# A minibinder against a MarR family protein

The target, a MarR family protein from Actinomycetes: MSQDDRRPGSGEPGGSGSPDIPGSPDSAEAVGDLGALVGYQLKRAQSALRTQMDEALRPMGLTAPQYACLELLSRHPGASNSDLARGAFVTRQSMNALLRGLTQRGLVARASSAPSGRALPAALTSEGERLLRRAERCVGAIERRMVAGLTDDQCEALRRALSQCADALQ

The starting binder, 71 residues long: NPFDGLSPEEKEARARIVDRAMGVLFNEMNELDERMKKPKSKEDLKALKKRFAEVEKRYIALFQILGKLTA

Predicted complex (target, then binder):
């Protein structure tokens, strides 16, 4: 099916006899291209990063959200499901689903003892820790590639700017 | 392991498909959970909870499959 995108030309000449119409290029200045928008570049970089992470994690049988969950548990032993969800930028019920899947694969387990009446905290198993170490090496390599063209000062400035942008949109 | 007879290339192709499906299901779970915070009615909430449980079951099953494909 061909789309006939014949646009009515803007080929009508400048009107003689019309009121003064601003023909100034200044008044017709474009809103700006997408490349000039910080939000566009942020989305572009995030999409590329996610694609690289998915490709690197897939052979390990992990998804990016599953990796984030393992990483957070390693850094914050005993963290609540709510804390994990907040840290991974997912909903609480989605984090519960992540943890159930990880448990079913033997990568996470509940602590073997708990005070009466409290839910047992999740912790990495030995297999979960081993898999996380492999995944961290791949993710670390992706980070280094992503910033390879930046100086240390540029990286630090970028981290600060991104944090400031995120805080402004709270 | 039902996938032991596949070549490495076949396993990778299937793993890519499973990974993509898991991403779609995970996004759906996040969206459903947000909607359950402000349901339109009691009937809507019940339907949202049912859909979430269905999606979660499939997501976890696919995660098991992904593990077997990459074992």
């Amino acid at each position: 099916m061909s789309q006939d995108d014949r646009r009515p030309g803007s080929g009508e000449p400048g009107g003689s006899g019309s009121p003064d119409i601003p023909g100034s290029p200044d008044s017709a200045e474009a809103v700006g291209d997408l490349g000039a928008l910080v939000g566009y570049q942020l989305k572009r970089a995030q999409s590329a990063l996610r694609t690289q992470m998915d490709e690197a994690l897939r052979p390990m049988g992990l998804t990016a959200p599953q990796y984030a969950c393992l990483e957070l548990l390693s850094r914050h032993p005993g963290a609540s499901n709510s804390d994990l969800a907040r840290g991974a930028f997912v909903t609480r019920q989605s984090m519960n689903a992540l943890l159930r899947g990880l448990t079913q694969r033997g990568l996470v387990a509940r602590a073997s003892s708990a005070p009466s009446g409290r839910a047992l905290p999740a912790a990495l198993t030995s297999e979960g820790e081993r898999l996380l170490r492999r995944a961290e090496r791949c993710v670390g390599a992706i980070e280094r590639r992503m910033v390879a063209g930046l100086t240390d000062d540029q990286c630090e400035a970028l981290r600060r700017a991104l944090s400031q942008c995120a805080d402004a949109l709270q | 392991n039902p996938f032991d007879g596949l070549s490495p290339e076949e396993k990778e192709a299937r793993a890519r498909i499973v990974d993509r499906a898991m991403g779609v299901l995970f996004n759906e779970m996040n969206e459903l959970d947000e909607r359950m915070k402000k349901p339109k009615s009691k009937e809507d909430l019940k339907a949202l909870k049912k859909r979430f449980a269905e999606v979660e079951k499939r997501y976890i099953a696919l995660f098991q499959i992904l593990g077997k494909l990459t074992a």

The target's site includes a charged helical patch (Asp54, Glu55, Arg58), a stretch from Pro59 to Gln66, a loop bearing Val90 and Thr91, and a helix from Arg92 to Arg105. The binder meets it with two helices. Every structure and binding outcome here is a computer prediction, not a measurement.

Each design makes one or two changes to the running best, which at first is the starting binder. Changes always refer to binder residues.

## Along the two binder helices

Suppose we claim that p.Glu56Val with p.Gln64Lys would impair recognition of the target. Is that true?

It is: predicted recognition is greatly impaired, and no reliable pose emerges. On helix 2, binder Glu56 forms a salt bridge with target Arg100, while binder Gln64 lies against target Gln104 and Arg105. Valine cannot keep the bridge, and lysine brings positive charge near an arginine. Either could be responsible.

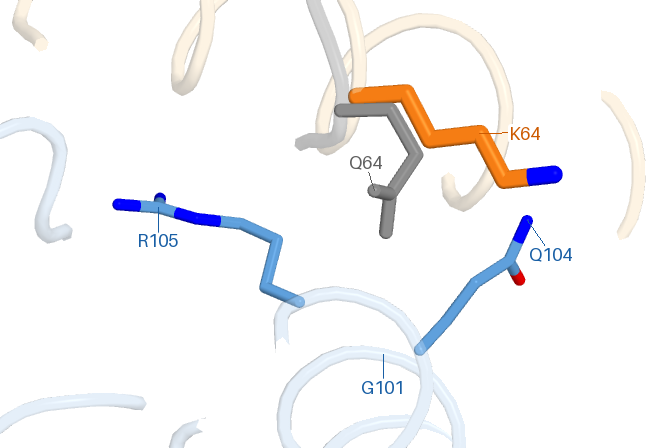
The p.Gln64Lys change, overlaid on the earlier pose near target Gln104 and Arg105, with the old side chain gray, the new one orange and target residues blue. Each close-up shows one of several predicted models, with close polar atoms joined by dashes; a bond that most other predictions lack is treated as absent in the text.

Would the p.Glu56Arg design bind less or more avidly than the running best?

Much less avidly, by prediction, with no dependable placement on the target. Binder Glu56 rests on target Ala97 and pairs with Arg100. Reversing its charge probably turns that attraction into repulsion.

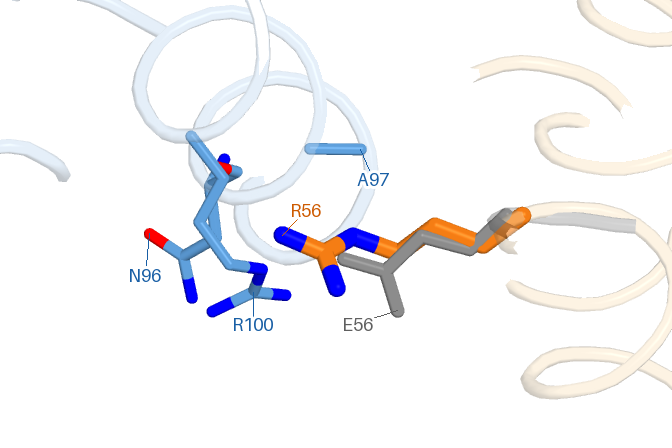
The p.Glu56Arg change, overlaid on the earlier pose near target Ala97 and Arg100.

If you tried p.Asp19Thr, what outcome would you anticipate?

A steep decline in predicted binding, with the pose left uncertain. On helix 1, binder Asp19 forms a salt bridge with target Arg58, though it also lies near the like-charged target Asp54. Short, neutral threonine presumably gives up the bridge without supplying anything in its place.

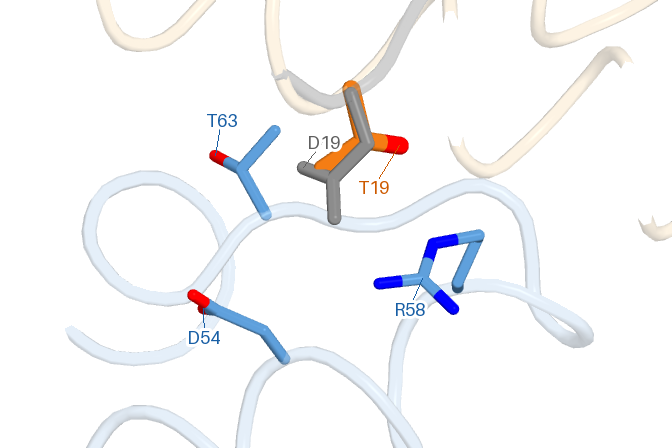
The p.Asp19Thr change, overlaid on the earlier pose near target Asp54, Arg58 and Thr63.

True or false: p.Phe52Tyr with p.Phe63Ile would boost affinity.

False; predicted affinity falls sharply. Binder Tyr52 keeps phenylalanine's contact with target Gln93 and adds a hydrogen bond to its backbone. However, binder Phe63 reaches target Leu62, Gln66, Gly101, Leu102 and Arg105, whereas the smaller isoleucine retains only Gly101 and Arg105. Binder Asn30, Asp33 and Glu34 also lose contacts around target Thr91 to Ser94. Lost packing may contribute, but neither change is tested alone.

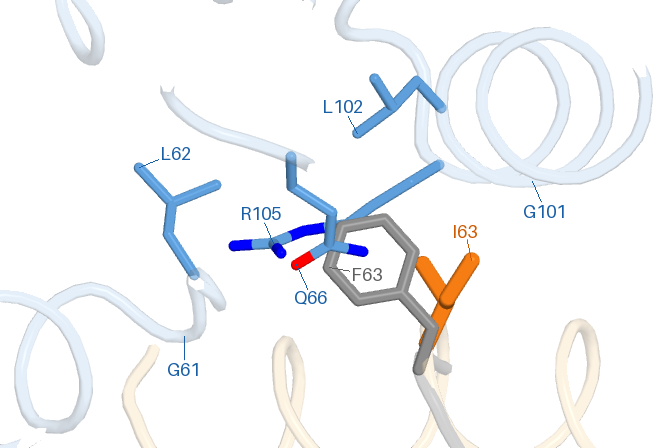
The p.Phe63Ile change beside target Leu62, Gln66, Gly101, Leu102 and Arg105.

Is it true that p.Thr70Ile would impair recognition?

Yes, predicted recognition suffers badly, and no convincing complex forms. Binder Thr70, near the end of helix 2, sits against target Pro59 and Gly61 and hydrogen-bonds to the Gly61 backbone. Isoleucine is similarly branched but has no hydroxyl, which suggests that this polar contact matters.

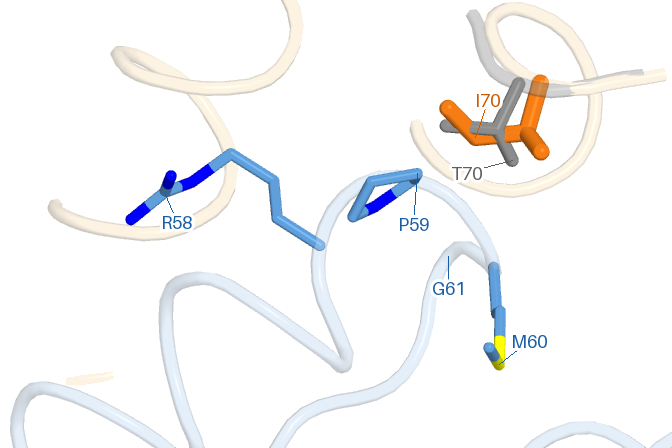
The p.Thr70Ile change beside target Pro59 and Gly61.

Does the p.Met29Tyr design bind less or more avidly than the running best?

Far less avidly in the model, which cannot settle on a pose. Binder Met29, on helix 1, lies against the small target Ala97. A flexible methionine can adapt to a close fit that may leave no room for a rigid aromatic ring.

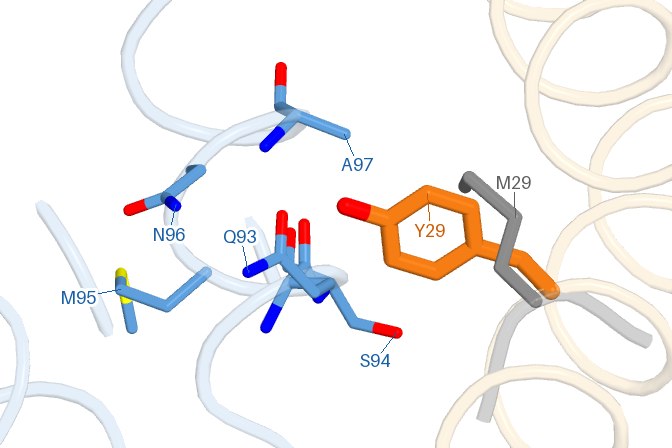
The p.Met29Tyr change, overlaid on the earlier pose near target Gln93, Ser94 and Ala97.

## Around the target's Thr91 loop and the opposite helix

What would you anticipate from p.Asp33Glu together with p.Gln64Gly?

A large decline in predicted binding, and a different pose. Binder Asp33, on helix 1, hydrogen-bonds to target Thr91 and the backbone of Gln93. The longer Glu33 instead pairs with target Arg137, outside the site. Binder position 64 leaves target Gln104 and Arg105 and, as glycine, only grazes Pro59. Either extra reach at 33 or a less stable helix at 64 could account for the shift.

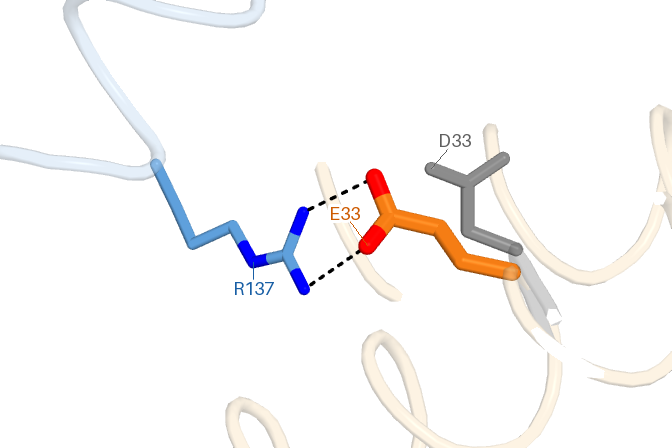
The p.Asp33Glu change beside target Arg137, with the old binder overlaid on the new pose.

True or false: p.Asp33Glu with p.Phe63Glu would raise affinity.

False; computed affinity drops steeply, and the binder has no well-defined position. Lengthening binder Asp33 may disturb its bonds to target Thr91 and Gln93, while glutamate at 63 removes the ring lying against target Leu62 and Leu102. Both designs containing Glu33 fare poorly, which casts suspicion on it without isolating it.

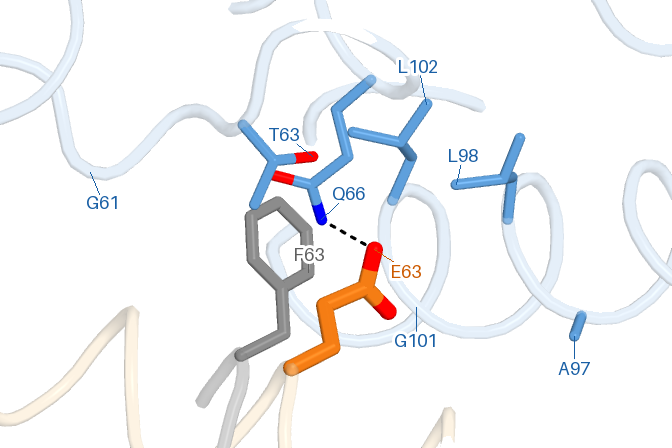
The p.Phe63Glu change beside target Gln66, Leu98, Gly101 and Leu102.

Combining p.Asn30Glu with p.Gln64Tyr would impair recognition. True?

True; predicted recognition is far weaker, with no trustworthy pose. Binder Asn30, on helix 1, hydrogen-bonds to target Thr91 and Ser94. Glutamate is longer and lacks the amide's ability to donate a hydrogen bond. Tyrosine at 64 adds bulk beside target Gln104 and Arg105, so the cause remains ambiguous.

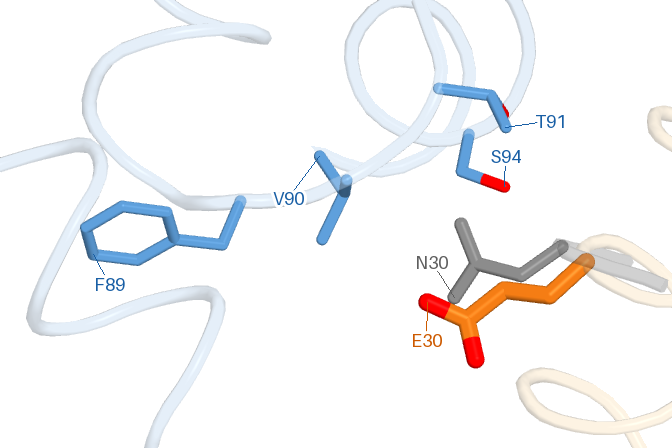
The p.Asn30Glu change beside target Val90, Thr91 and Ser94.

## The target's Arg58 patch and Arg105 region

Would you expect the p.Glu12Asp design to bind less or more avidly than the running best?

More avidly, according to the prediction, and it becomes the running best. The change shortens an acidic side chain on helix 1. Neither residue touches the target consistently in these designs, so the contacts do not explain the gain.

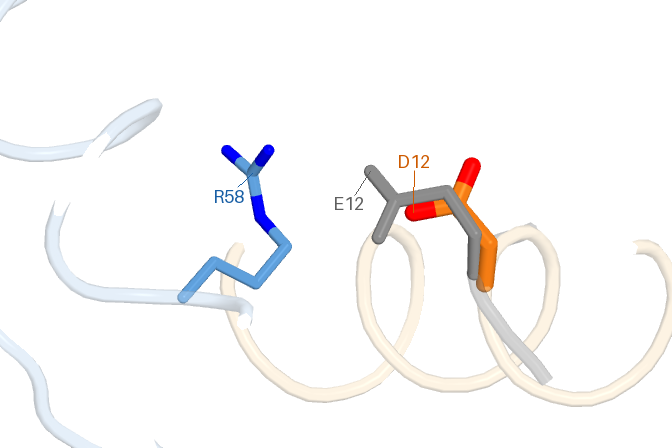
The p.Glu12Asp change near target Arg58.

If you now tried p.Asp19His with p.Phe63Asp, what would you anticipate?

An improvement in predicted binding, and both changes join Asp12 in the running best. Binder His19 gives up aspartate's salt bridge with target Arg58, but nestles against Asp54, Arg58 and Thr63 and hydrogen-bonds to the Leu62 backbone. Binder Asp12 now forms a bridge to target Arg58. Histidine may thus supply the compensation that threonine could not.

Binder Asp63 trades phenylalanine's contacts with target Leu62 and Leu102 for a hydrogen bond to Gln66 and a salt bridge with Arg105, still touching Gly101. These polar partners appear to offset the missing ring. Elsewhere, binder Tyr59 loses a hydrogen bond to target Gln66, and binder Ile60 and Leu66 lose contact with target Arg100 and Leu62, respectively. The gain belongs to the pair of changes.

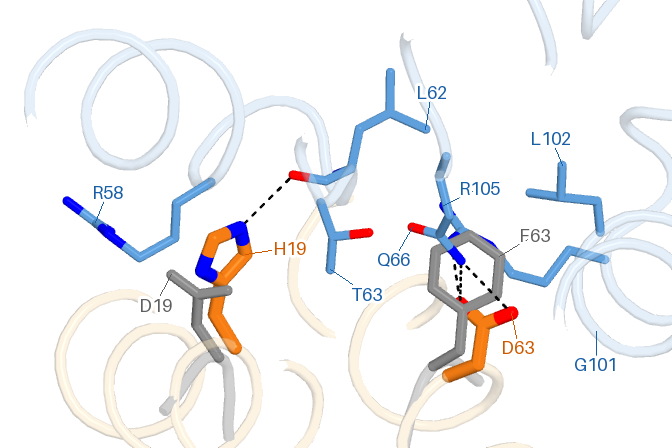
The p.Phe63Asp and p.Asp19His changes among target Arg58, Leu62, Thr63, Gln66 and Arg105.

True or false: p.Arg16Met would boost affinity.

False; predicted affinity stays about level, and the change is not kept. In the running best, Arg16 on helix 1 pairs with target Glu55 but also lies against the like-charged target Arg58. Methionine preserves the packing on Arg58 while removing both attraction and repulsion, which may roughly cancel. Binder Asp63 also loses its contact with target Gly101.

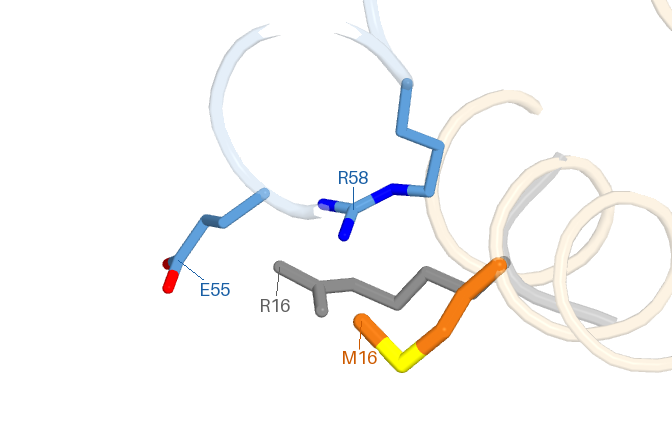
The p.Arg16Met change beside target Glu55 and Arg58.

Is it true that p.Arg16Val with p.Asp63Ala would impair recognition?

Yes, severely in the prediction, which yields no reliable complex. Alanine cannot reproduce binder Asp63's bonds to target Gln66 and Arg105. Valine at 16 may be too short to lie along target Arg58 as arginine and methionine do. Their separate effects are unknown.

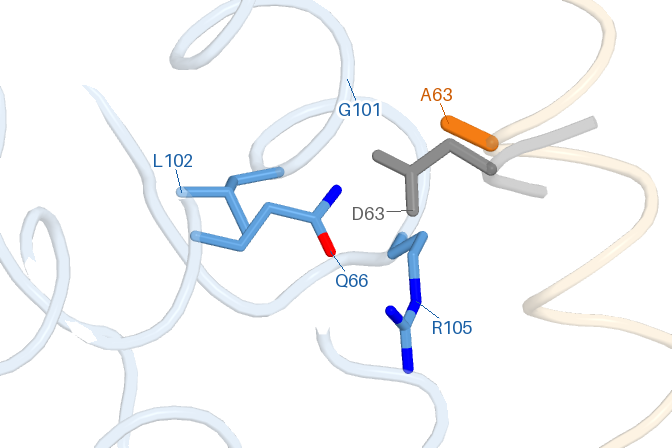
The p.Asp63Ala change beside target Gln66, Gly101 and Arg105.

With p.Arg16Trp and p.Tyr59Ile, does the binder hold the target less or more avidly than the running best?

Much less avidly, as modelled, and its placement is uncertain. Tryptophan puts a bulky ring where binder Arg16 meets target Glu55 and Arg58. On helix 2, isoleucine replaces the Tyr59 ring that rests on target Leu98. Crowding at one position or lost packing at the other could explain the decline.

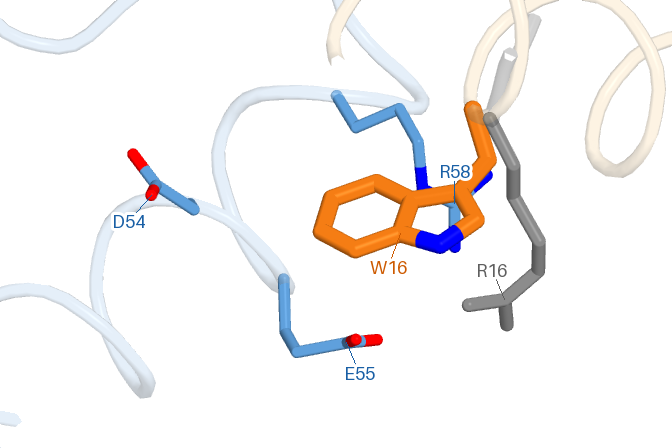
The p.Arg16Trp change, overlaid on the earlier pose near target Asp54, Glu55 and Arg58.

## From target Thr63 to Arg105

What outcome would you anticipate for p.Glu34Thr with p.Glu56Phe?

A large decline in predicted binding. On helix 1, binder Glu34 lies against target Thr91, which the shorter threonine scarcely reaches. Binder Phe56 touches target Ala97 and Arg100 but cannot form glutamate's salt bridge. Binder Ile60 shifts from target Gly101 to Arg100, and binder Asp33 loses its bond to the target Gln93 backbone. Although the changes are not separated, the result fits the other replacements of Glu56 in suggesting that its charge matters.

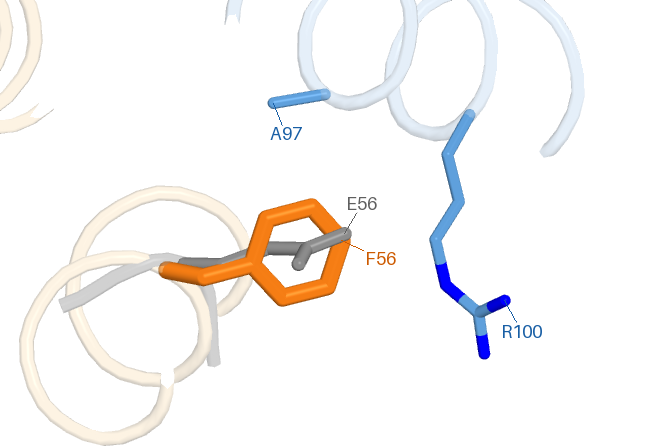
The p.Glu56Phe change beside target Ala97 and Arg100.

True or false: p.Asn30Ser with p.Gln64Met would boost affinity.

False; computed affinity is essentially unchanged, and neither change is carried forward. Binder Ser30 loses asparagine's contacts with target Thr91 but still hydrogen-bonds to Ser94, while binder Asp33 gains a bond to the target Arg92 backbone. Binder Met64 touches target Arg105 as well as glutamine's partner, Gln104. A small polar residue seems acceptable at 30, at least in this pairing.

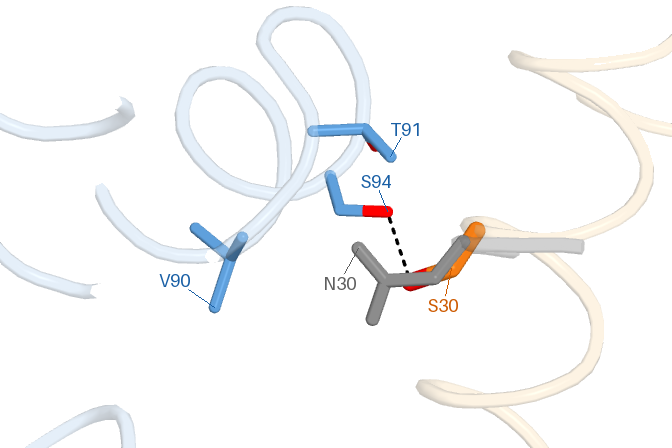
The p.Asn30Ser change beside target Thr91 and Ser94.

Introducing p.Met22Tyr with p.Gly67Glu would impair recognition. True?

True; predicted recognition is greatly impaired. On helix 1, Tyr22 keeps methionine's contact with target Thr63 and adds packing and a hydrogen bond with Gln66. On helix 2, Glu67 presses against target Arg105, which glycine only brushes. However, binder Ile60 and Asp63 both lose target Gly101, with Ile60 moving to Arg100. The added bulk may displace helix 2, though the contacts alone do not explain so large a fall.

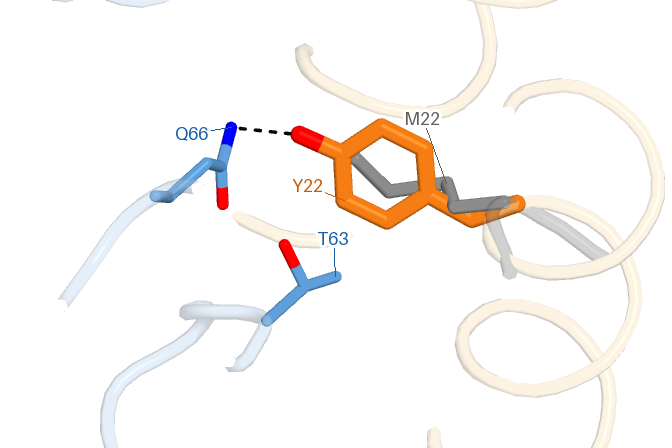
The p.Met22Tyr change beside target Thr63 and Gln66.

Would the p.Gln64Ser design bind less or more avidly than the running best?

About equally avidly, by prediction, so the running best stands. Binder Gln64 lies against target Gln104, whereas serine only skims Gln104 and Arg105. This packing apparently contributes little, hinting that the earlier declines involving position 64 may owe more to the accompanying changes.

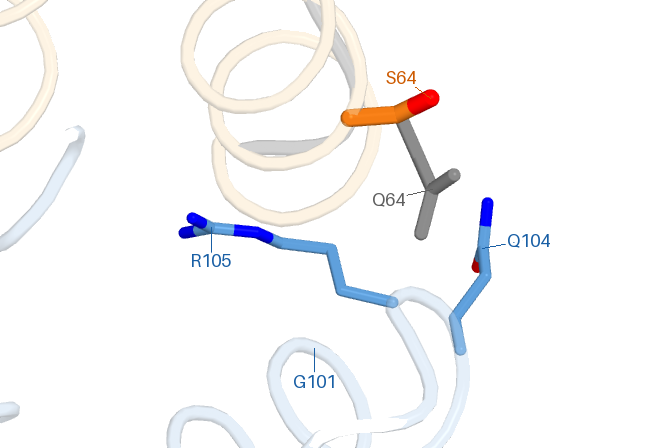
The p.Gln64Ser change beside target Gln104 and Arg105.

## What this target wants from a binder

The best design carries p.Glu12Asp, p.Asp19His and p.Phe63Asp. It is predicted to bind far better than the starting binder, with a confidently modelled interface.

Its sequence: NPFDGLSPEEKDARARIVHRAMGVLFNEMNELDERMKKPKSKEDLKALKKRFAEVEKRYIALDQILGKLTA

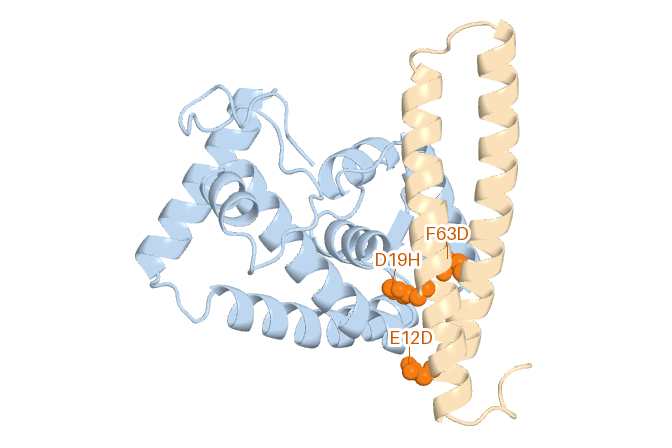
The whole final complex, with the target pale blue, the binder pale orange and the side chains that differ from the start shown as orange spheres.

The predictions favor short or medium acidic side chains facing the target's arginines: binder Asp12 at Arg58, Glu56 at Arg100 and Asp63 at Arg105. Asp63 is favored together with His19, which combines packing with a hydrogen bond to the target's backbone.

They also favor compact hydrogen-bonding residues at the target's loops: binder Asn30 and Asp33 at Thr91, and Thr70 at Gly61. Between these, binder Met22, Phe26, Met29, Tyr59 and Ile60 provide packing. Phe26 spans target Pro65, Val90, Ser94 and Leu98, although no design tests its importance. There is some freedom at binder position 16, which accepts methionine, and at 64, which accepts serine.

The clearest things to avoid, on these predictions, are a positive charge at binder position 56, threonine at 19, tyrosine at 29 and isoleucine at 70. Paired changes also argue for caution about lengthening Asp33, placing small nonpolar residues at 63, or adding bulk at 22 and 67 together.